Biochemist: The target is a DUF4376 domain-containing protein from Pseudomonas: RGVDLMSVYVRIYADKVVEQIETNGDISTMYPPTLVWVCVDHLDPLPRQGWLAKEQGGEWLFSPELPITATPETQAVAIAAERFMHEAGGVIVDGLTIETTRDSQTLIAGMGLSAIVDPEYRCNFKSANGFVEIDAPRILAIAKAVRTHVQACFDRERELLLAIDSGNYRPEMLTEGWPDVPPVPEPGL

The starting binder is a nanobody: QVQLQESGGGLVQAGGSLRLSCTTSGFTDEPFIISWFRQAPGEEREFVGAIRWILGLTDYADSVEGRFTISRDNAKNTFYLQMNSLKTEDTAVYYCARNLPGRVRIRDPSSYDVWGQGTQVTVSS

Structure prediction before any mutation:
């Protein structure tokens, strides 16, 4: 029942919600007029401390913040996550789109070993475009391309970690400098 | 098994605001990206914006930049699309989606393997 007599207000400073209160009082008599208070009773969910606030067209608009603080440790976790995404991005070898997921890396390494041991080894390889028979030289080219791609991803991760350590890291670098990945194949195989 | 459910759609006047929610269920330890797409009748799904799980870095389509904001609530496994200054051309079914590892073309719908069922947003003039 307190809701009938109580209103929820947020205080805005530097484009952020910095305080939230619930009161039945008159804000104009409770606080200096230089403070910006906005009634938010009509919003669901209610804006919380830390949310972004922007005045547009005479009304206040609120957006939840992203609460993760960038530290060298959290930046390193984000970089590793980005490397994982690009690591699995695939390569093109002689017209074949080759998956580079961790599972595919393992299978291709096994095929590579078979091709080293037996120069006449052949297998049917399931690519994104369907099955194709490949021989030992082609298997080795695939294995080398996959290894080169994975190494490039880890080399980029290392570069970004060094940038953090040297104070030269910028957030836009997270999505830059990774190896190119092939387009996604059409389903139907 | 990851599932996504959108909510918060509805009818709103042009110039108004609306907030959509995307609740995730099922867990994976692998990094992911959550994106919002929209689809008007007779059109292909259009990229709206994306948020990376770590640090919450965002990317937006030009048509919504400055008007829409994607965020998350870590405690509730929920992602939000805050839509401000809505226009009639924003009318569409809005979907949230989660990508597959290796799918780095975040603006391409084919990068996403898990989709919600969608929520209708209608902006009247």
């Amino acid at each position: 029942r307190g809701v009938d007599l109580m209103s929820v207000y947020v205080r805005i400073y530097a484009d952020k919600v910095v305080e939230q209160i619930e009161t039945n009082g008159d804000i104009s008599t409770m606080y200096p007029p230089t403070l910006v208070w906005v009634c938010v009773d009509h919003l669901d969910p209610l804006p919380r401390q830390g949310w972004l606030a922007k005045e547009q067209g005479g009304e206040w608009l609120f957006s939840p913040e992203l609460p993760i603080t960038a530290t060298p440790e959290t930046q390193a976790v984000a970089i590793a996550a980005e490397r994982f995404m690009h690591e699995a991005g695939g390569v093109i070898v002689d017209g074949l789109t080759i998956e580079t997921t961790r599972d595919s890396q393992t299978l291709i390494a096994g095929m590579g070993l078979s091709a080293i041991v037996d120069p006449e080894y052949r297998c049917n390889f399931k690519s994104a475009n369907g099955f194709v028979e490949i021989d030992a030289p082609r298997i080795l080219a695939i294995a080398k391309a996959v290894r080169t791609h994975v190494q490039a991803c880890f080399d980029r991760e290392r570069e970004l970690l060094l940038a953090i350590d040297s104070g030269n890291y910028r957030p836009e670098m997270l999505t830059e400098g990774w190896p190119d990945v092939p387009p996604v194949p059409e389903p139907g195989l | 098994q990851v599932q996504l459910q959108e909510s918060g759609g509805g009818l709103v006047q042009a110039g108004g605001s609306l907030r959509l929610s995307c609740t995730t269920s099922g867990f994976t330890d692998e990094p992911f990206i959550i994106s919002w797409f929209r689809q008007a009748p007779g059109e292909e799904r259009e990229f709206v914006g994306a948020i990376r799980w770590i640090l919450g870095l965002t990317d937006y389509a030009d048509s919504v930049e400055g008007r829409f904001t994607i965020s998350r609530d870590n405690a509730k496994n929920t992602f939000y699309l805050q839509m401000n200054s809505l226009k009639t051309e924003d009318t569409a079914v809005y979907y949230c989606a989660r990508n597959l590892p290796g799918r780095v073309r975040i603006r391409d719908p084919s990068s996403y393997d898990v989709w919600g069922q969608g929520t209708q947003v209608t902006v009247s003039s």

Where do they meet, numbering each chain sequentially?

Structural biologist: The structures and outcomes here are all predicted, not measured. The binder's CDR1 rests Glu30 and Pro31 against target Phe84. In CDR2, Ile54 and Leu55 cover the helical surface around target Ala78, while Arg52 forms a salt bridge with target Glu82. In CDR3, Val104 lies against target Met85, His86 and Val181. Binder Gly102 hydrogen-bonds to the target backbone at Met85, and Arg105 does so at Val181 and Pro182.

Biochemist: What does Phe32→Tyr/Ile54→Val do in the first round?

Structural biologist: It is predicted to stabilize the complex and is carried forward. Tyr32 adds a hydroxyl but, like phenylalanine, only grazes target Met85. The smaller Val54 keeps its hydrophobic contact with target Val77 and Ala78. Binder Leu55 gains target Thr74, while Val104 and Arg105 lose packing against target Val181. These contacts don't clearly explain the gain.

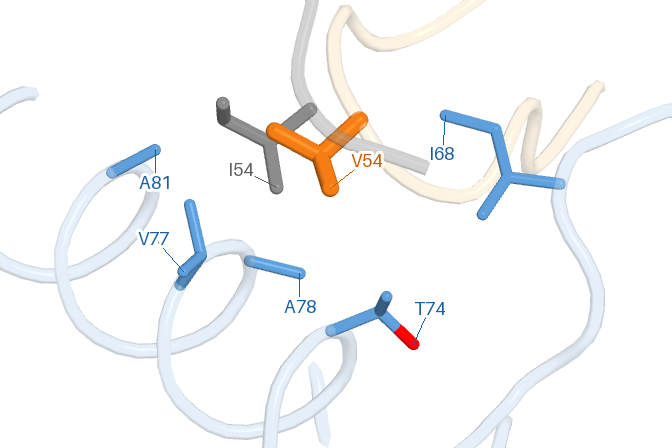
Ile54→Val is shown by target Val77 and Ala78, with the old side chain gray, the new one orange and target residues blue. These views use one predicted model apiece and draw its polar contacts as dashes; only those that persist from model to model count as bonds in the text.

Biochemist: And Tyr32→Arg/Leu57→Lys on top of that?

Structural biologist: That is predicted to destabilize the complex greatly, leaving no reliable pose. Binder Tyr32 and Leu57, in CDR2, lightly touch target Met85 and Leu174, respectively. Positive charges may be unwelcome beside those hydrophobic side chains.

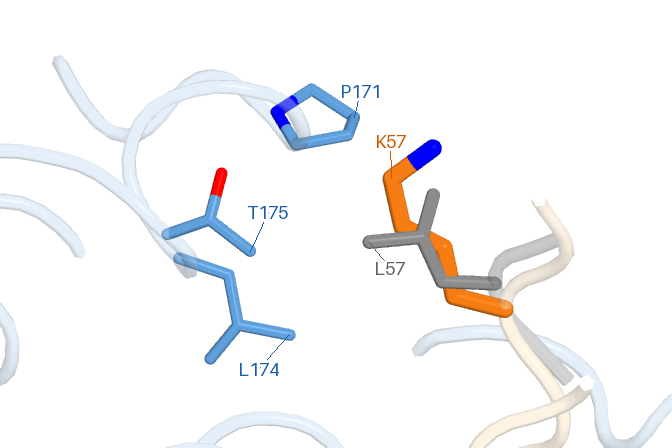
Leu57→Lys is overlaid on the earlier pose, near target Pro171, Leu174 and Thr175.

Biochemist: What about Glu30→Gln/Gly102→Leu/Arg105→Leu?

Structural biologist: A large destabilization is predicted, with the binder's placement uncertain. Leucine lacks Arg105's side-chain donors for the target backbone, and at 102 it may crowd glycine's close approach to target Met85. Removing Glu30's charge beside target Phe84 could also matter.

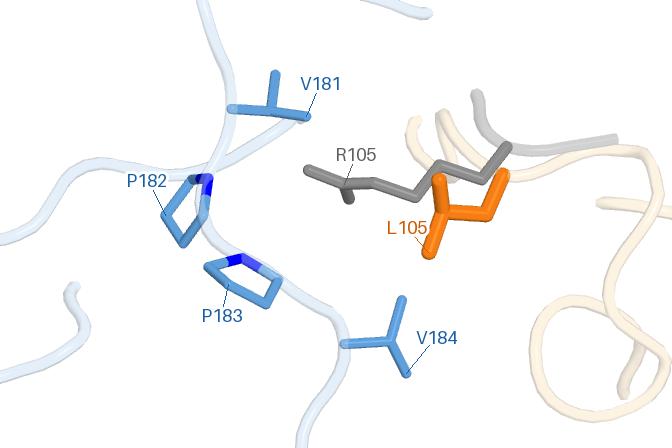
Arg105→Leu is overlaid on the earlier pose, along target Val181 to Val184.

Biochemist: How does Tyr32→Leu/Arg105→Gly fare?

Structural biologist: It is predicted to destabilize the complex severely, and no dependable arrangement emerges. Tyr32 only skims target Met85, so losing Arg105's hydrogen bonds is a tempting explanation, though the pair doesn't isolate it.

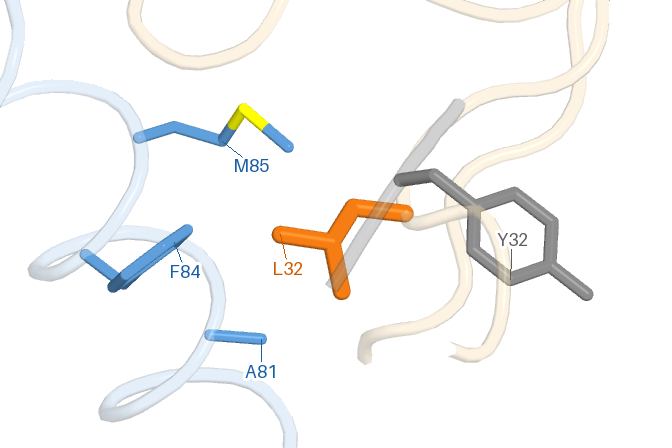
Tyr32→Leu is overlaid on the earlier pose, near target Ala81, Phe84 and Met85.

Biochemist: And Tyr32→Asn/Gly102→Leu?

Structural biologist: The modelled complex is far less stable, with no trustworthy geometry. Glycine allows backbone shapes that leucine disfavors, which may help its hydrogen bond to target Met85. Losing the ring at binder position 32 is another possible cause.

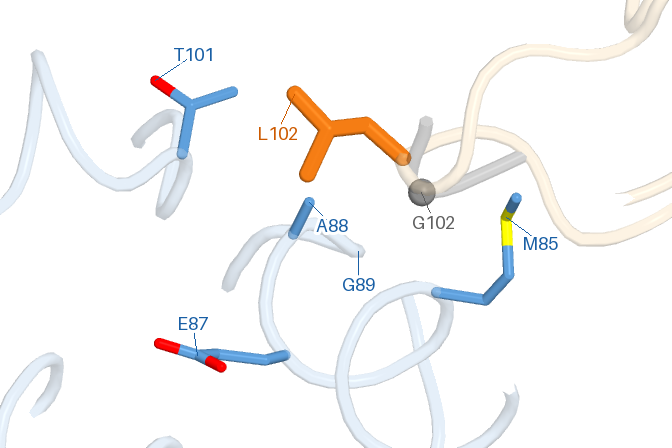
Gly102→Leu is overlaid on the earlier pose, near target Met85, Ala88 and Gly89.

Biochemist: What does Ile33→Trp do alone?

Structural biologist: This single CDR1 substitution is predicted to destabilize the complex greatly. Ile33 makes only glancing contact with target Met85, yet the variant has no convincing pose. The bulky indole may crowd the interface or disturb the binder's own loops.

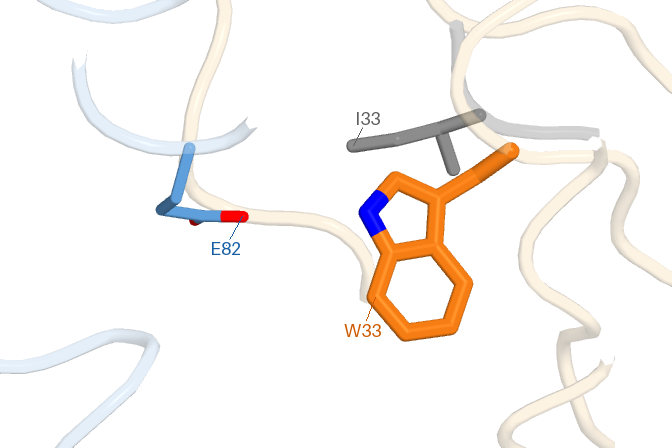
Ile33→Trp is shown with target Glu82.

Biochemist: What happens with Asn99→Ala/Arg105→Lys?

Structural biologist: Strong destabilization is predicted, and the pose is unresolved. Alanine shortens the CDR3 side chain resting on target Met85. Lysine keeps Arg105's charge but lacks the branched guanidinium group suited to bridging backbone carbonyls. Either loss could be responsible.

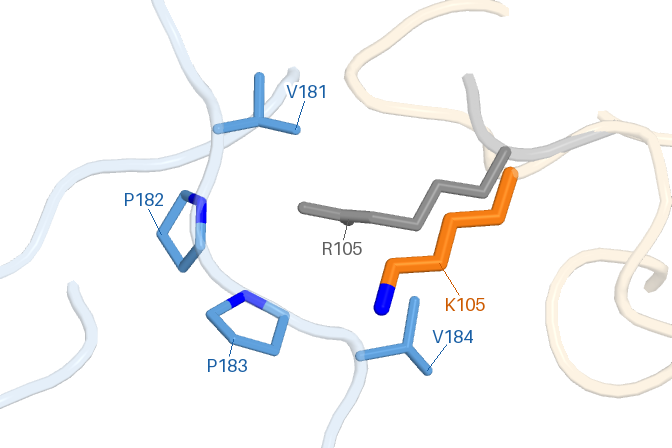
Arg105→Lys is overlaid on the earlier pose, along target Val181 to Val184.

Biochemist: And Arg52→Phe?

Structural biologist: By itself, it is predicted to destabilize the complex sharply, leaving no credible placement. Phenylalanine cannot form arginine's salt bridge with target Glu82, which suggests that this charge pair anchors the binder.

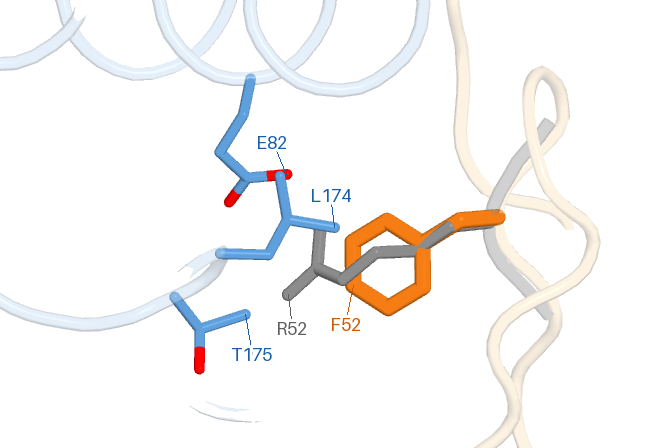
Arg52→Phe is overlaid on the earlier pose, near target Glu82, Leu174 and Thr175.

Biochemist: What comes of Leu100→Arg?

Structural biologist: It is predicted to stabilize the complex and joins the best design so far. Both side chains at this CDR3 position merely brush target Met85, so the contacts offer no explanation. Arginine may suit a partly exposed position better.

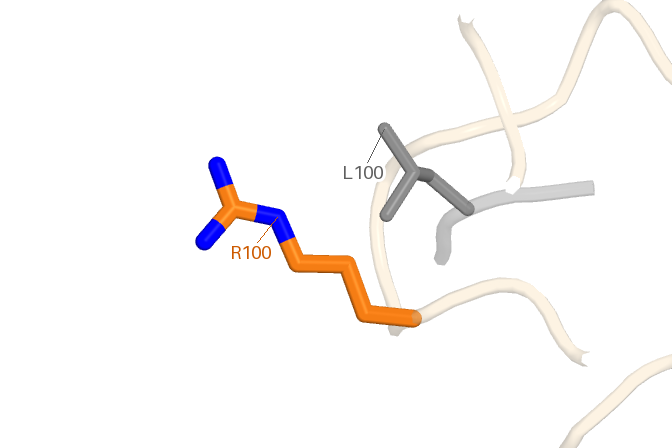
Leu100→Arg is shown with no target residue close enough to draw.

Biochemist: How about Val54→Trp/Asn99→Tyr/Ser110→Trp?

Structural biologist: Together they are predicted to destabilize the complex heavily, and the new contacts are uncertain. Val54 sits against target Val77 and Ala78, Asn99 against target Met85, and Ser110 just reaches target Val184. Large aromatic rings may overfill any of these spaces.

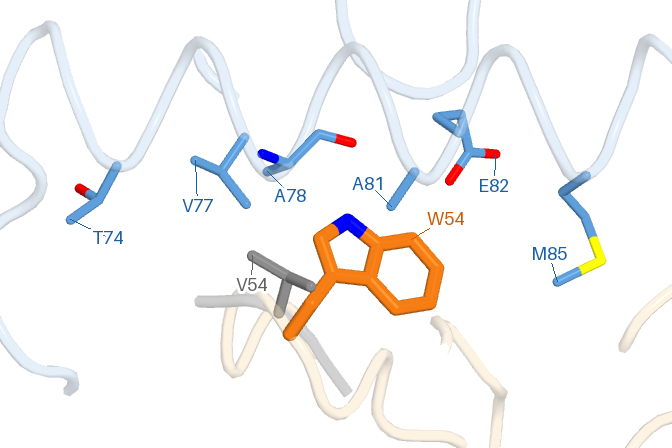
Val54→Trp is overlaid on the earlier pose, near target Val77, Ala78 and Ala81.

Biochemist: And the round with Leu55→Gly/Arg103→Gly/Pro109→Glu?

Structural biologist: That combination is predicted to stabilize the complex, and all three are kept. Gly55 gives up leucine's packing on target Ala70, Thr74, Gln75 and Ala78, and Gly103 loses target Val184. Binder position 109 has no consistent contact before or after. The binder shifts, bringing Pro31 and Ile33 onto target Met85 and Val54 onto target Ala81. It loses Pro101's contact with target Phe84 and the hydrogen bonds from Gly102 to target Met85 and Arg105 to target Pro182. Less bulk may let it settle against the helix, but no one substitution can be credited.

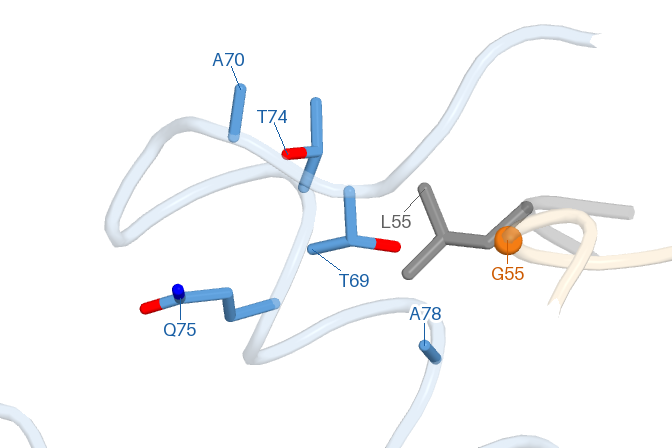
Leu55→Gly is shown with target Ala70, Thr74, Gln75 and Ala78.

Biochemist: From there, what does Val54→Arg/Gly102→Leu/Val104→Ile do?

Structural biologist: The prediction is a much less stable complex without a settled pose. Arg54 puts a long, charged chain where valine meets target Val77, Ala78 and Ala81. Leu102 and Ile104 add bulk near target Met85, possibly more than fits.

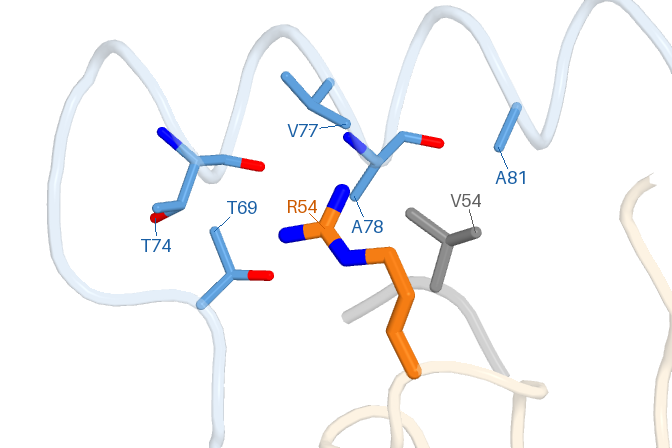
Val54→Arg is overlaid on the earlier pose, near target Val77, Ala78 and Ala81.

Biochemist: What about Arg52→His/Arg105→Tyr?

Structural biologist: It is predicted to destabilize the complex greatly, with no reliable fit. Histidine, shorter and mostly neutral, is probably a poor partner for target Glu82. Tyrosine may not reproduce Arg105's hydrogen bond to target Val181 and packing on Pro183.

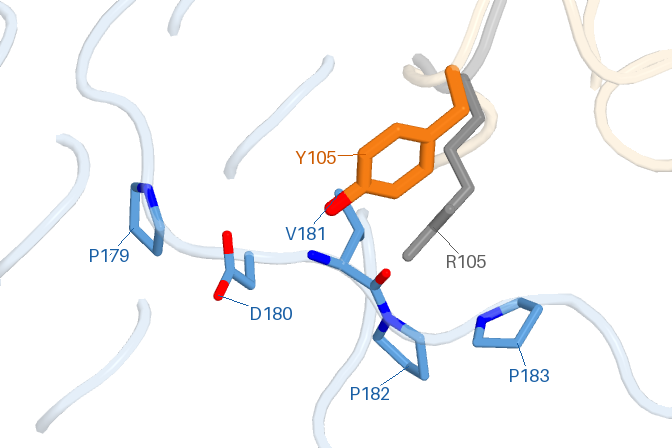
Arg105→Tyr is overlaid on the earlier pose, along target Pro179 to Pro183.

Biochemist: And Tyr32→Ser/Gly55→Tyr/Val104→Leu?

Structural biologist: These are predicted to destabilize the complex, though less drastically. Ser32 and Leu104 keep their predecessors' contacts. Tyr55 gains packing against target Ile68, Ala78, Ala81 and Leu174, plus a hydrogen bond to Glu82, and binder Arg105 regains target Pro182. But the pose moves: Val54 leaves target Val77 and Ala78, and Arg52 loses its packing against target Glu82. The new contacts may displace more useful ones.

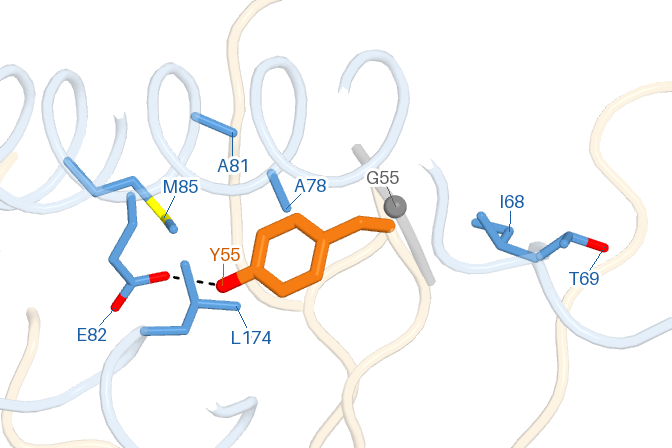
Gly55→Tyr is shown with target Ile68, Ala78, Glu82 and Leu174.

Biochemist: How does Glu30→Thr/Tyr32→Asp/Arg100→Asn fare?

Structural biologist: It is predicted to destabilize the complex severely, leaving the pose in doubt. Glu30 rests on target Phe84, and Arg100 now reaches target Val184; shorter replacements may miss both. Asp32 also trades a ring for a charge near target Met85.

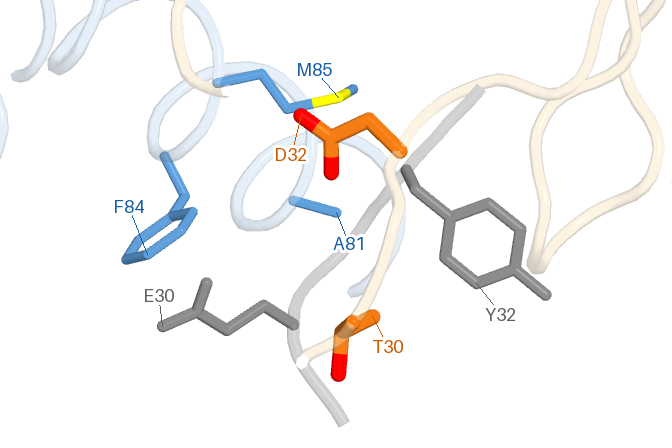
Glu30→Thr/Tyr32→Asp is overlaid on the earlier pose, near target Ala81, Phe84 and Met85.

Biochemist: Which design is best overall?

Structural biologist: The one carrying Phe32→Tyr/Ile54→Val/Leu55→Gly/Leu100→Arg/Arg103→Gly/Pro109→Glu, predicted to form a far more stable complex than the start, with a confidently modelled interface: QVQLQESGGGLVQAGGSLRLSCTTSGFTDEPYIISWFRQAPGEEREFVGAIRWVGGLTDYADSVEGRFTISRDNAKNTFYLQMNSLKTEDTAVYYCARNRPGGVRIRDESSYDVWGQGTQVTVSS

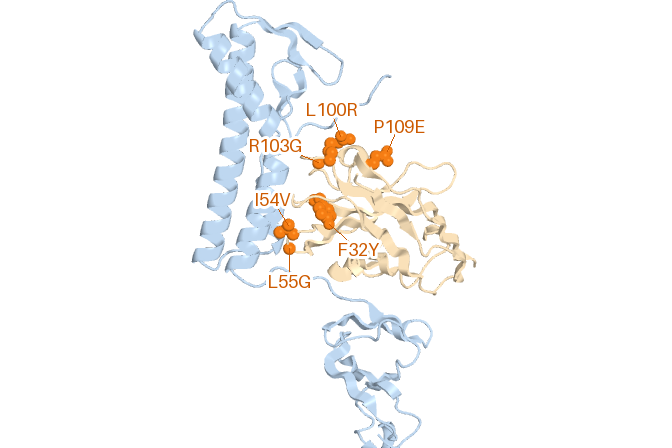
The final complex shows the target in pale blue, the binder in pale orange and the changed side chains as orange spheres.

Biochemist: So what does this target want from a binder?

Structural biologist: The predictions favor compact hydrophobic side chains along its helix: Val54 on target Val77, Ala78 and Ala81, and Pro31, Ile33 and Val104 around target Met85. They favor Arg52 paired with target Glu82, and Arg105 bonded to the target backbone at Val181. Binder Glu30, Leu57 and Arg100 add packing on target Phe84, Leu174 and Val184, respectively.

They most directly disfavor tryptophan at binder position 33 and phenylalanine at 52. On evidence from combined substitutions only, they also argue against losing the ring at 32, replacing Arg105, or adding much bulk at 54, 55 or 102. A close overall fit appears to matter more than extra contacts from one large side chain.